Nanobody mutations against a Chromatiaceae WGR domain-containing protein

The target is a WGR domain-containing protein from Chromatiaceae, possibly just one domain of it: MYSWIQTEKSLYYQAHLIKDLFGDWTLVSSWGSIDARRGRVRTTGVSSYEAGLERIKAIDRRRRQHGYQCVQGLSTSPTGEKRR

The starting nanobody, numbered sequentially along its chain, is: QVQLQESGGGLVMTGGSLRLSCAVSGRSLDEYRMAWFRQAPGKEREFVSGMLPGSDFTYSADSVKDRFTISRDKTKNTVYLQMNSLKPEDTAVYYCAATTSQLIRVLRRPELYDYWGQGTQVTVSS

Folding the sequences together gives this model.
């Protein structure tokens, strides 16, 4: 489970890679307001686990550009410390 | 079975400070989302502050975010709530709560926490 929070706006984004009963990889994404009873959910097929991870890294970059902080799954450092 | 025990409540003057403790026994606190809730007389139980398992990320209700800080001590398996600049409006029974839920949208909802302490009274006098 990968989780991002935008604290000022009380928004969340979550992503989860699952393997279905047929062995196919699916990226399940959800987002919305932390204060709302319901959020949005989207499922997207991915060609492999590695392709799913690349999608999650892209989500992380985009969420950080919109003021989100990763709080579960990937690096949780608030400084966004660079890795080589 | 995890068990939660609050302590550190009491009577304090407006502008004072208090630190609440939540002793966690039976399981590691790092397995749970830990949160503090409070309930004033005649009101619903409301979210105060929380933390995610295995993360330094903390979050607090807007009414307390500049005054209250949640923290933990893994060696004592204990969660703390540091309360500064206390106001009469902070008078309530304070509860420690825990859940294994991973759903972010439910962080502030008391009905989705599985384990609760008995509560500790905080009274802020004028």
């Amino acid at each position: 489970m990968y989780s991002w929070i935008q604290t000022e706006k009380s928004l969340y984004y979550q992503a989860h890679l699952i393997k279905d009963l047929f062995g196919d990889w699916t990226l399940v994404s959800s987002w919305g307001s932390i204060d709302a009873r319901r959020g949005r959910v989207r499922t997207t097929g991915v060609s492999s686990y590695e392709a799913g991870l690349e999608r999650i890294k892209a989500i992380d970059r985009r969420r950080r550009q919109h003021g989100y902080q990763c709080v579960q799954g990937l690096s949780t450092s608030p400084t966004g410390e660079k890795r080589r | 079975q995890v068990q939660l025990q609050e302590s550190g409540g009491g009577l304090v003057m407006t502008g004072g400070s208090l630190r609440l403790s939540c002793a966690v026994s039976g399981r590691s606190l790092d397995e749970y989302r830990m949160a503090w809730f409070r309930q004033a007389p005649g009101k619903e139980r409301e979210f105060v502050s929380g933390m995610l398992p295995g993360s330094d990320f903390t979050y607090s209700a807007d009414s307390v975010k500049d005054r209250f800080t949640i923290s933990r001590d893994k060696t004592k398996n204990t969660v703390y709530l540091q309360m500064n600049s206390l106001k009469p409006e902070d008078t309530a029974v304070y509860y420690c709560a825990a859940t294994t839920s991973q759903l972010i949208r439910v962080l502030r909802r008391p009905e989705l926490y599985d384990y609760w302490g008995q509560g500790t009274q905080v009274t802020v006098s004028s």

All structures and effects described here come from computational predictions, and none is measured.

What happens when the binder takes I104Y in CDR3? The variant ranks lower than the starting design. Tyrosine replaces a branched aliphatic side chain with a larger ring and a hydroxyl. Neither design settles into a reliable position on the target, so no contact explains the drop. The starting design remains the template, the sequence on which the next variant is built.

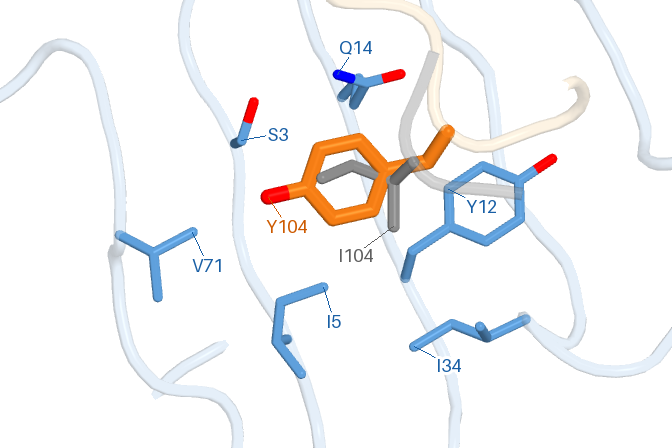
I104Y is shown near target residues Y12, Q14 and I34, with the old side chain in gray, the new one in orange and the target's residues in blue. These views use one predicted model apiece and draw its polar contacts as dashes; some don't hold up in repeat predictions, and the text doesn't count them.

How does the binder fare with L52R in CDR2 and R108K in CDR3? Predicted affinity falls. The first mutation puts a positive charge in place of a hydrophobic side chain, while the second keeps its charge but has fewer hydrogen-bond donors. The binding geometry is uncertain before and after, and the two effects cannot be separated. Neither mutation is kept.

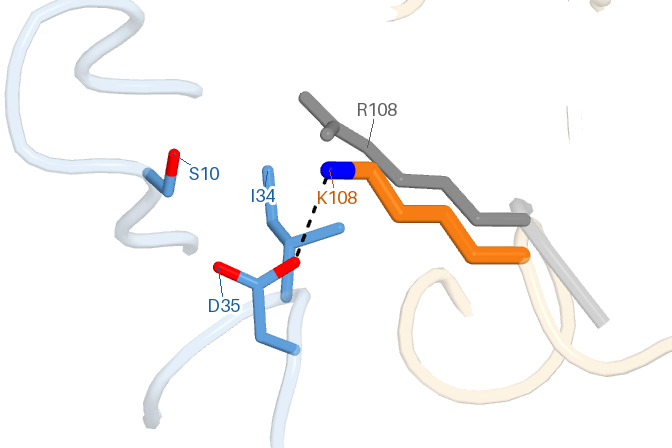
R108K is shown with target residues S10, I34 and D35.

What does L107M do in CDR3? The ranking is essentially unchanged. The methionine lies against the target's loop residue I34, a natural partner for a flexible hydrophobic side chain, whereas the template is too uncertainly placed to give leucine a known partner. That contact brings no clear advantage, and L107 stays.

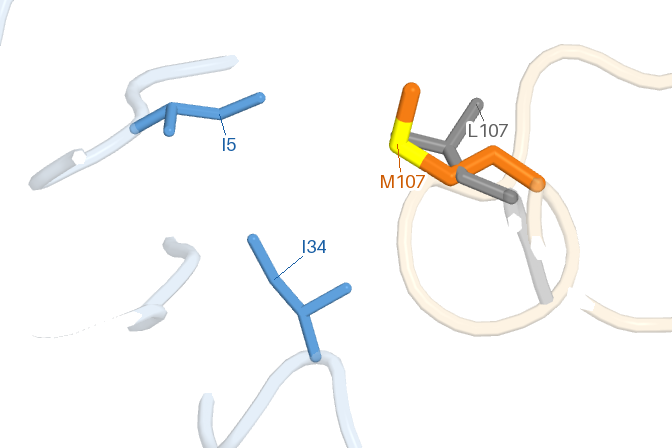
L107M is shown with target residues I5 and I34.

What is the effect of S55T in CDR2 together with L103K in CDR3? The pair is disfavored by the calculation. Threonine keeps the hydroxyl of serine and adds a methyl group, while lysine makes a hydrophobic position charged. With no dependable picture of either complex, the cause is unclear, and the template stands.

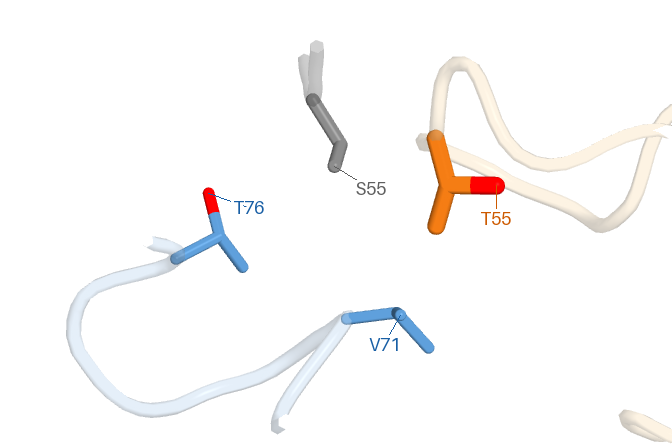
S55T is shown with target residues V71 and T76.

And if the same binder positions take S55L and L103G? This variant is predicted to bind more weakly than the template. Position 55 trades its hydroxyl for hydrophobic bulk, and position 103 loses its side chain, which generally makes a loop more flexible. The model again cannot place the binder with confidence, and both mutations are dropped.

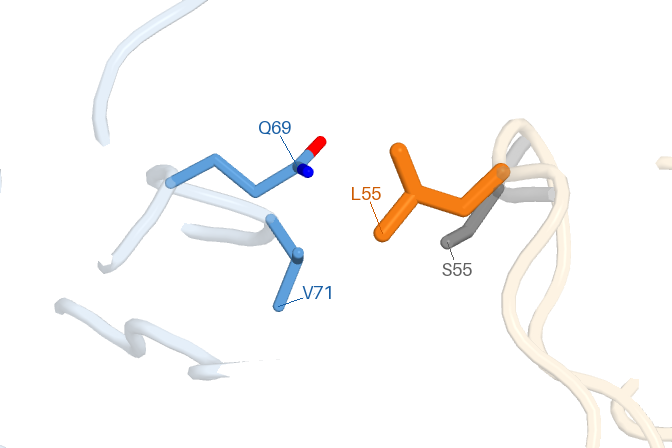
S55L is shown near target residues Q69 and V71, with the old binder overlaid on the new pose.

How does S55V in CDR2 combine with R108Y in CDR3? The variant ranks lower. Valine cannot make the side-chain hydrogen bonds that serine can, and tyrosine removes a positive charge from CDR3. Either might matter, but the docking is too uncertain to say. The template keeps S55 and R108.

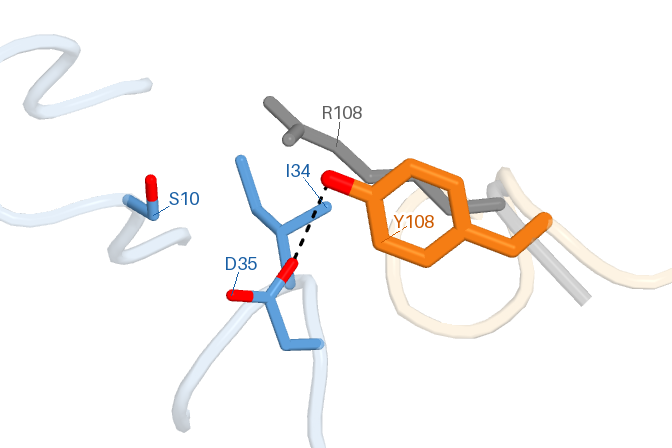
R108Y is shown with target residues S10, I34 and D35.

What comes of Q102N in CDR3? Predicted binding stays about the same. Asparagine offers the same amide as glutamine on a side chain one carbon shorter. Since neither design has a well-defined interface, the tie says little about how much reach this position needs. Q102 is retained.

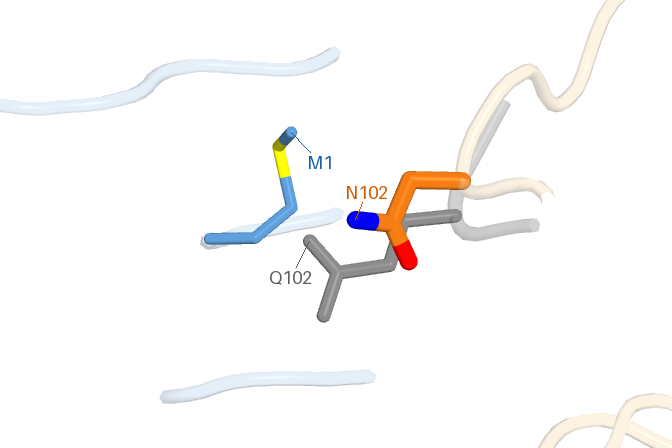
Q102N is shown with target residue M1.

What follows from two CDR2 mutations, L52R and F57T? Predicted binding is weaker. Both remove hydrophobic surface from the loop, one by introducing a charge and the other by replacing an aromatic ring with a small polar group. That surface may be useful, though no trustworthy contacts are available to show it. The template is unchanged.

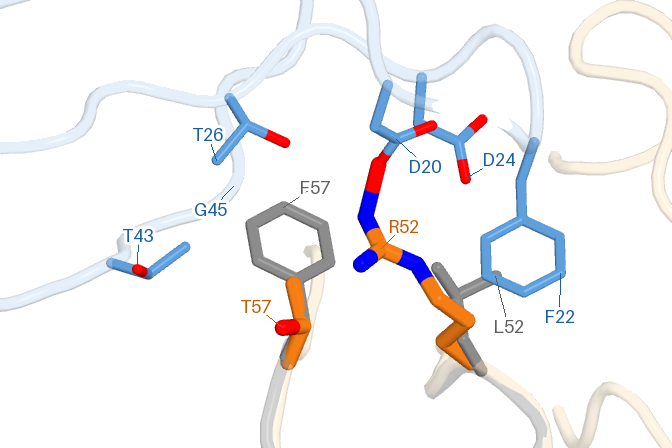
L52R and F57T are shown with target residues including D20, F22, D24 and T43, with the old binder overlaid on the new pose.

What about L52K and F57P in the same loop? The calculation disfavors this pair. Lysine again brings a positive charge to position 52, and proline removes the aromatic ring at 57 while restricting the backbone. The binder's placement remains unresolved, so the loss cannot be traced to an interaction, and neither mutation is carried forward.

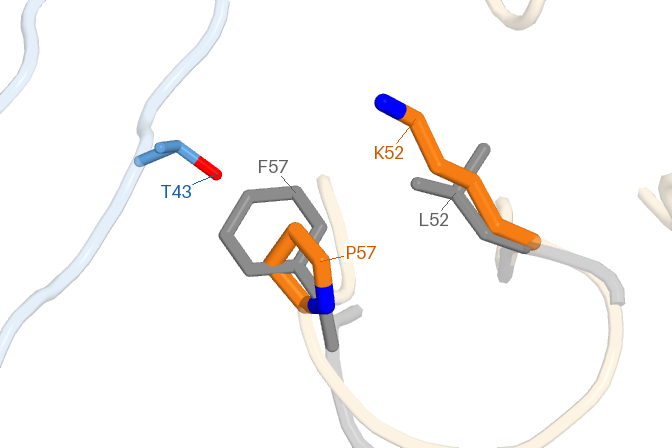
F57P and L52K are shown with target residue T43, with the old binder overlaid on the new pose.

How does the binder respond to F57L in CDR2 with L107F in CDR3? Predicted affinity falls. Both positions stay hydrophobic, with an aromatic ring leaving one and arriving at the other. This suggests that shape matters as well as hydrophobicity at one or both sites, although the modelled complexes are too uncertain to confirm it. F57 and L107 stay.

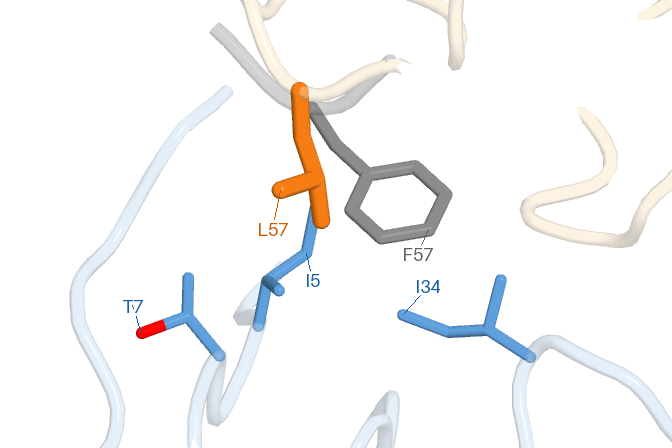
F57L is shown near target residues I5, T7 and I34, with the old binder overlaid on the new pose.

What do L52Y in CDR2 and R108H in CDR3 do together? The variant ranks below the template. Each mutation introduces a ring, and histidine is shorter than arginine and mostly uncharged at neutral pH. No reliable binding mode emerges to explain the result, so the starting design is still the template.

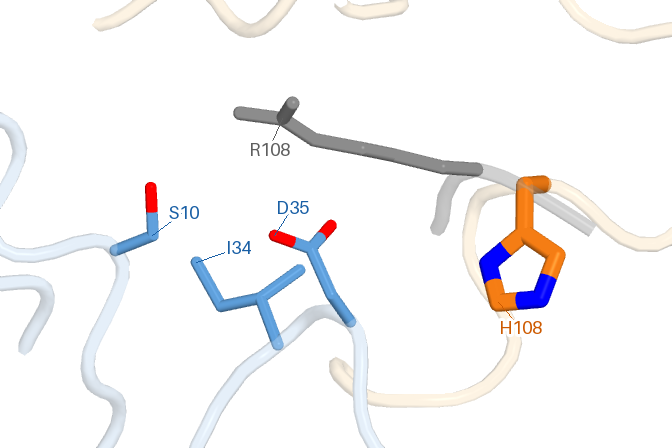
R108H is shown with target residues S10, I34 and D35.

What is the result of T100P and R105A, both in CDR3? The variant is predicted to bind much more tightly. The previously ill-defined complex now takes a definite arrangement. P100 has no consistent contact with the target, and A105 only grazes the target's Y12, Q14, A36, R37 and G39.

The gain therefore seems to be indirect. Proline may stiffen CDR3 in a useful shape, and alanine may fit where a long, positive arginine would crowd the surface or repel the target's R37. Neither mutation is tested alone, so neither can take the credit. Both enter the new template.

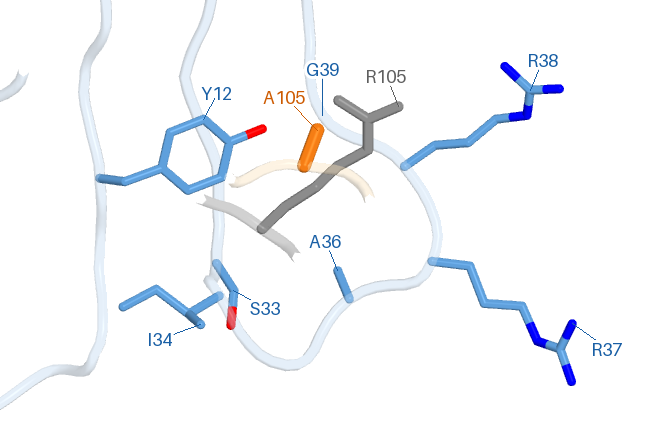
R105A is shown with target residues including Y12, A36, R37 and G39.

How do Q102L and L112K, both in CDR3, affect this template? Predicted binding is weaker. The binder's Q102 rests against the target's M1, hydrogen-bonds through its backbone to Q14, and makes a side-chain hydrogen bond to Q72. Leucine preserves the first two interactions but has no polar group for the third. The binder's I104 also loses its hydrophobic contact with the target's I34.

These losses plausibly explain the drop. Position 112 has no lasting target contact as either leucine or lysine, though an indirect effect is possible. Both mutations are set aside.

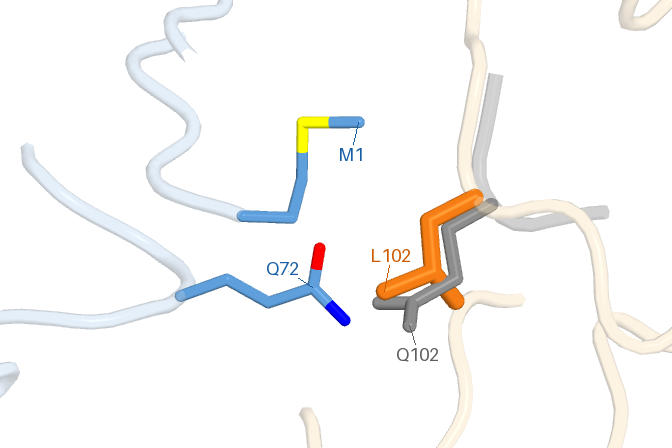
Q102L is shown with target residues M1 and Q72.

What happens with S55E in CDR2 and L103R in CDR3? Predicted affinity falls sharply. In the template, the binder's S55 hydrogen-bonds to the backbone of the target's V71, and L103 brushes the target's M1 and Q14. With the mutations, the model no longer finds a dependable binding position at all.

Glutamate is probably a poor substitute for a small hydroxyl so close to a target strand, and arginine adds length and charge at a lightly touching position. Either or both could be responsible, and the template is kept.

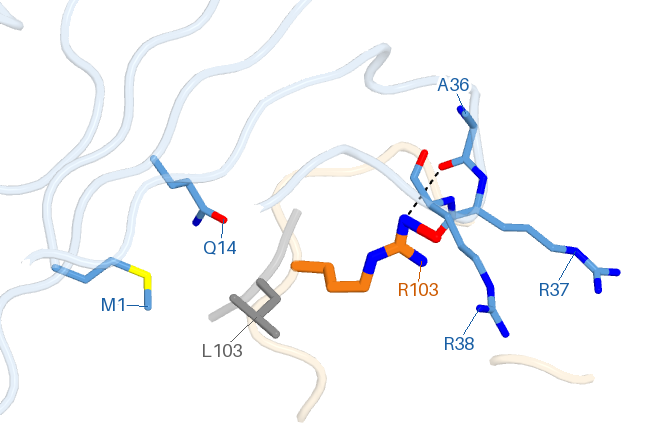
L103R is shown with target residues M1, Q14, A36, R37 and R38.

What does R33M do in CDR1? The variant ranks far higher. Neither arginine nor methionine makes a steady contact with the target here, and the changes appear elsewhere. The binder's Y59 gains a hydrogen bond to the target's S10, R108 settles against the target's I34, and E111 forms a salt bridge with the target's R37. The hydrogen bond from the binder's Q102 to the target's Q72 is lost, so it is evidently not essential.

As the only mutation, R33M accounts for the gain, but the mechanism is an inference. A neutral, hydrophobic side chain may support the neighboring binder loops better than a charged one. M33 joins P100 and A105 in the template.

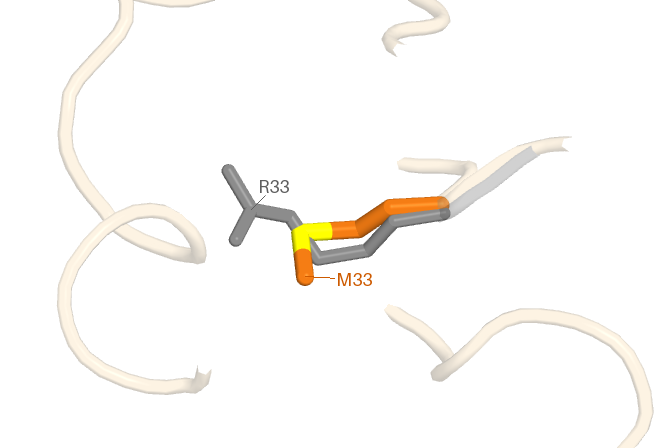
R33M is shown with no target residue close enough to be drawn.

What is the effect of L103T and L107Y, both in CDR3? The pair is strongly disfavored by the calculation. Threonine lightly touches the target's M1 and Q14 just as leucine does, while the larger, more polar Y107 gives up the slight contact L107 has with the target's I34. In CDR2, L52 and S55 no longer lie against the target's Q72, and Y59 loses its hydrogen bond to the target's S10.

The binder's Q102 regains its bond to the target's Q72, but this does not compensate. The pattern suggests that altering CDR3 shifts the binder and loosens the fit of CDR2, though the two mutations cannot be judged separately. Neither is kept.

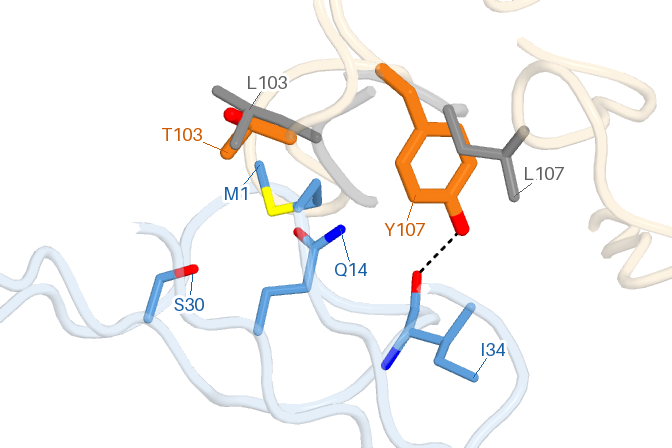
L103T and L107Y are shown with target residues M1, Q14, S30 and I34.

The best design overall carries R33M, T100P and R105A. It ranks far above the start and has a confidently predicted interface.

Its sequence is: QVQLQESGGGLVMTGGSLRLSCAVSGRSLDEYMMAWFRQAPGKEREFVSGMLPGSDFTYSADSVKDRFTISRDKTKNTVYLQMNSLKPEDTAVYYCAATPSQLIAVLRRPELYDYWGQGTQVTVSS

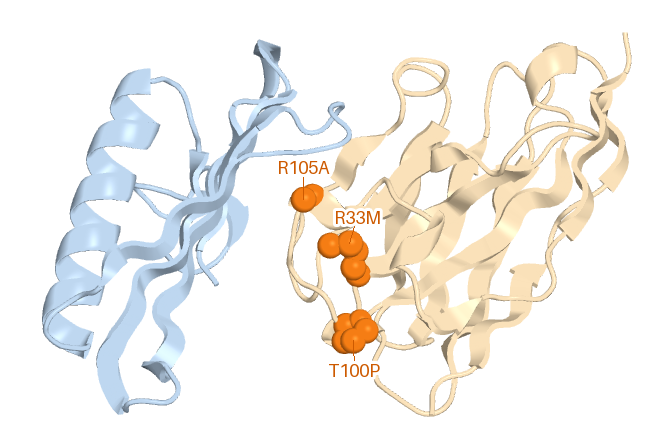
The whole final complex is shown with the target in pale blue, the binder in pale orange and the side chains that differ from the start as orange spheres.

On this target, the predictions favor a binder whose CDR2 meets the strands with a mix of hydrophobic and hydrogen-bonding groups. The binder's L52 lies against the target's Q72, and the backbone of P53 hydrogen-bonds to that residue. The small hydroxyl of S55 bonds to the backbone of the target's V71, and aromatic F57 covers the target's I5 and V71. Y59 uses its ring and hydroxyl on the target's S10, I34 and D35.

In CDR3, the modelled interface uses an aliphatic I104 against the target's Y12, Q14 and I34, and Q102 against the target's M1, with both binder residues bonding through their backbones to Q14. The long side chain of R108 lies along the target's I34 and D35, and acidic E111 pairs with the target's R37. Two like-charge pairings remain untested: the binder's D62 near the target's D35, and the binder's R109 near the target's R37.

The predictions also favor residues that barely meet the target or miss it altogether: methionine at binder position 33, and proline at 100 together with a small alanine at 105, in a design that sheds two arginines. They argue against tyrosine at 104, as tried in the starting design, and, less firmly because the mutations come in pairs, against replacing L52, S55, F57, L103 or R108, or putting an aromatic ring at 107.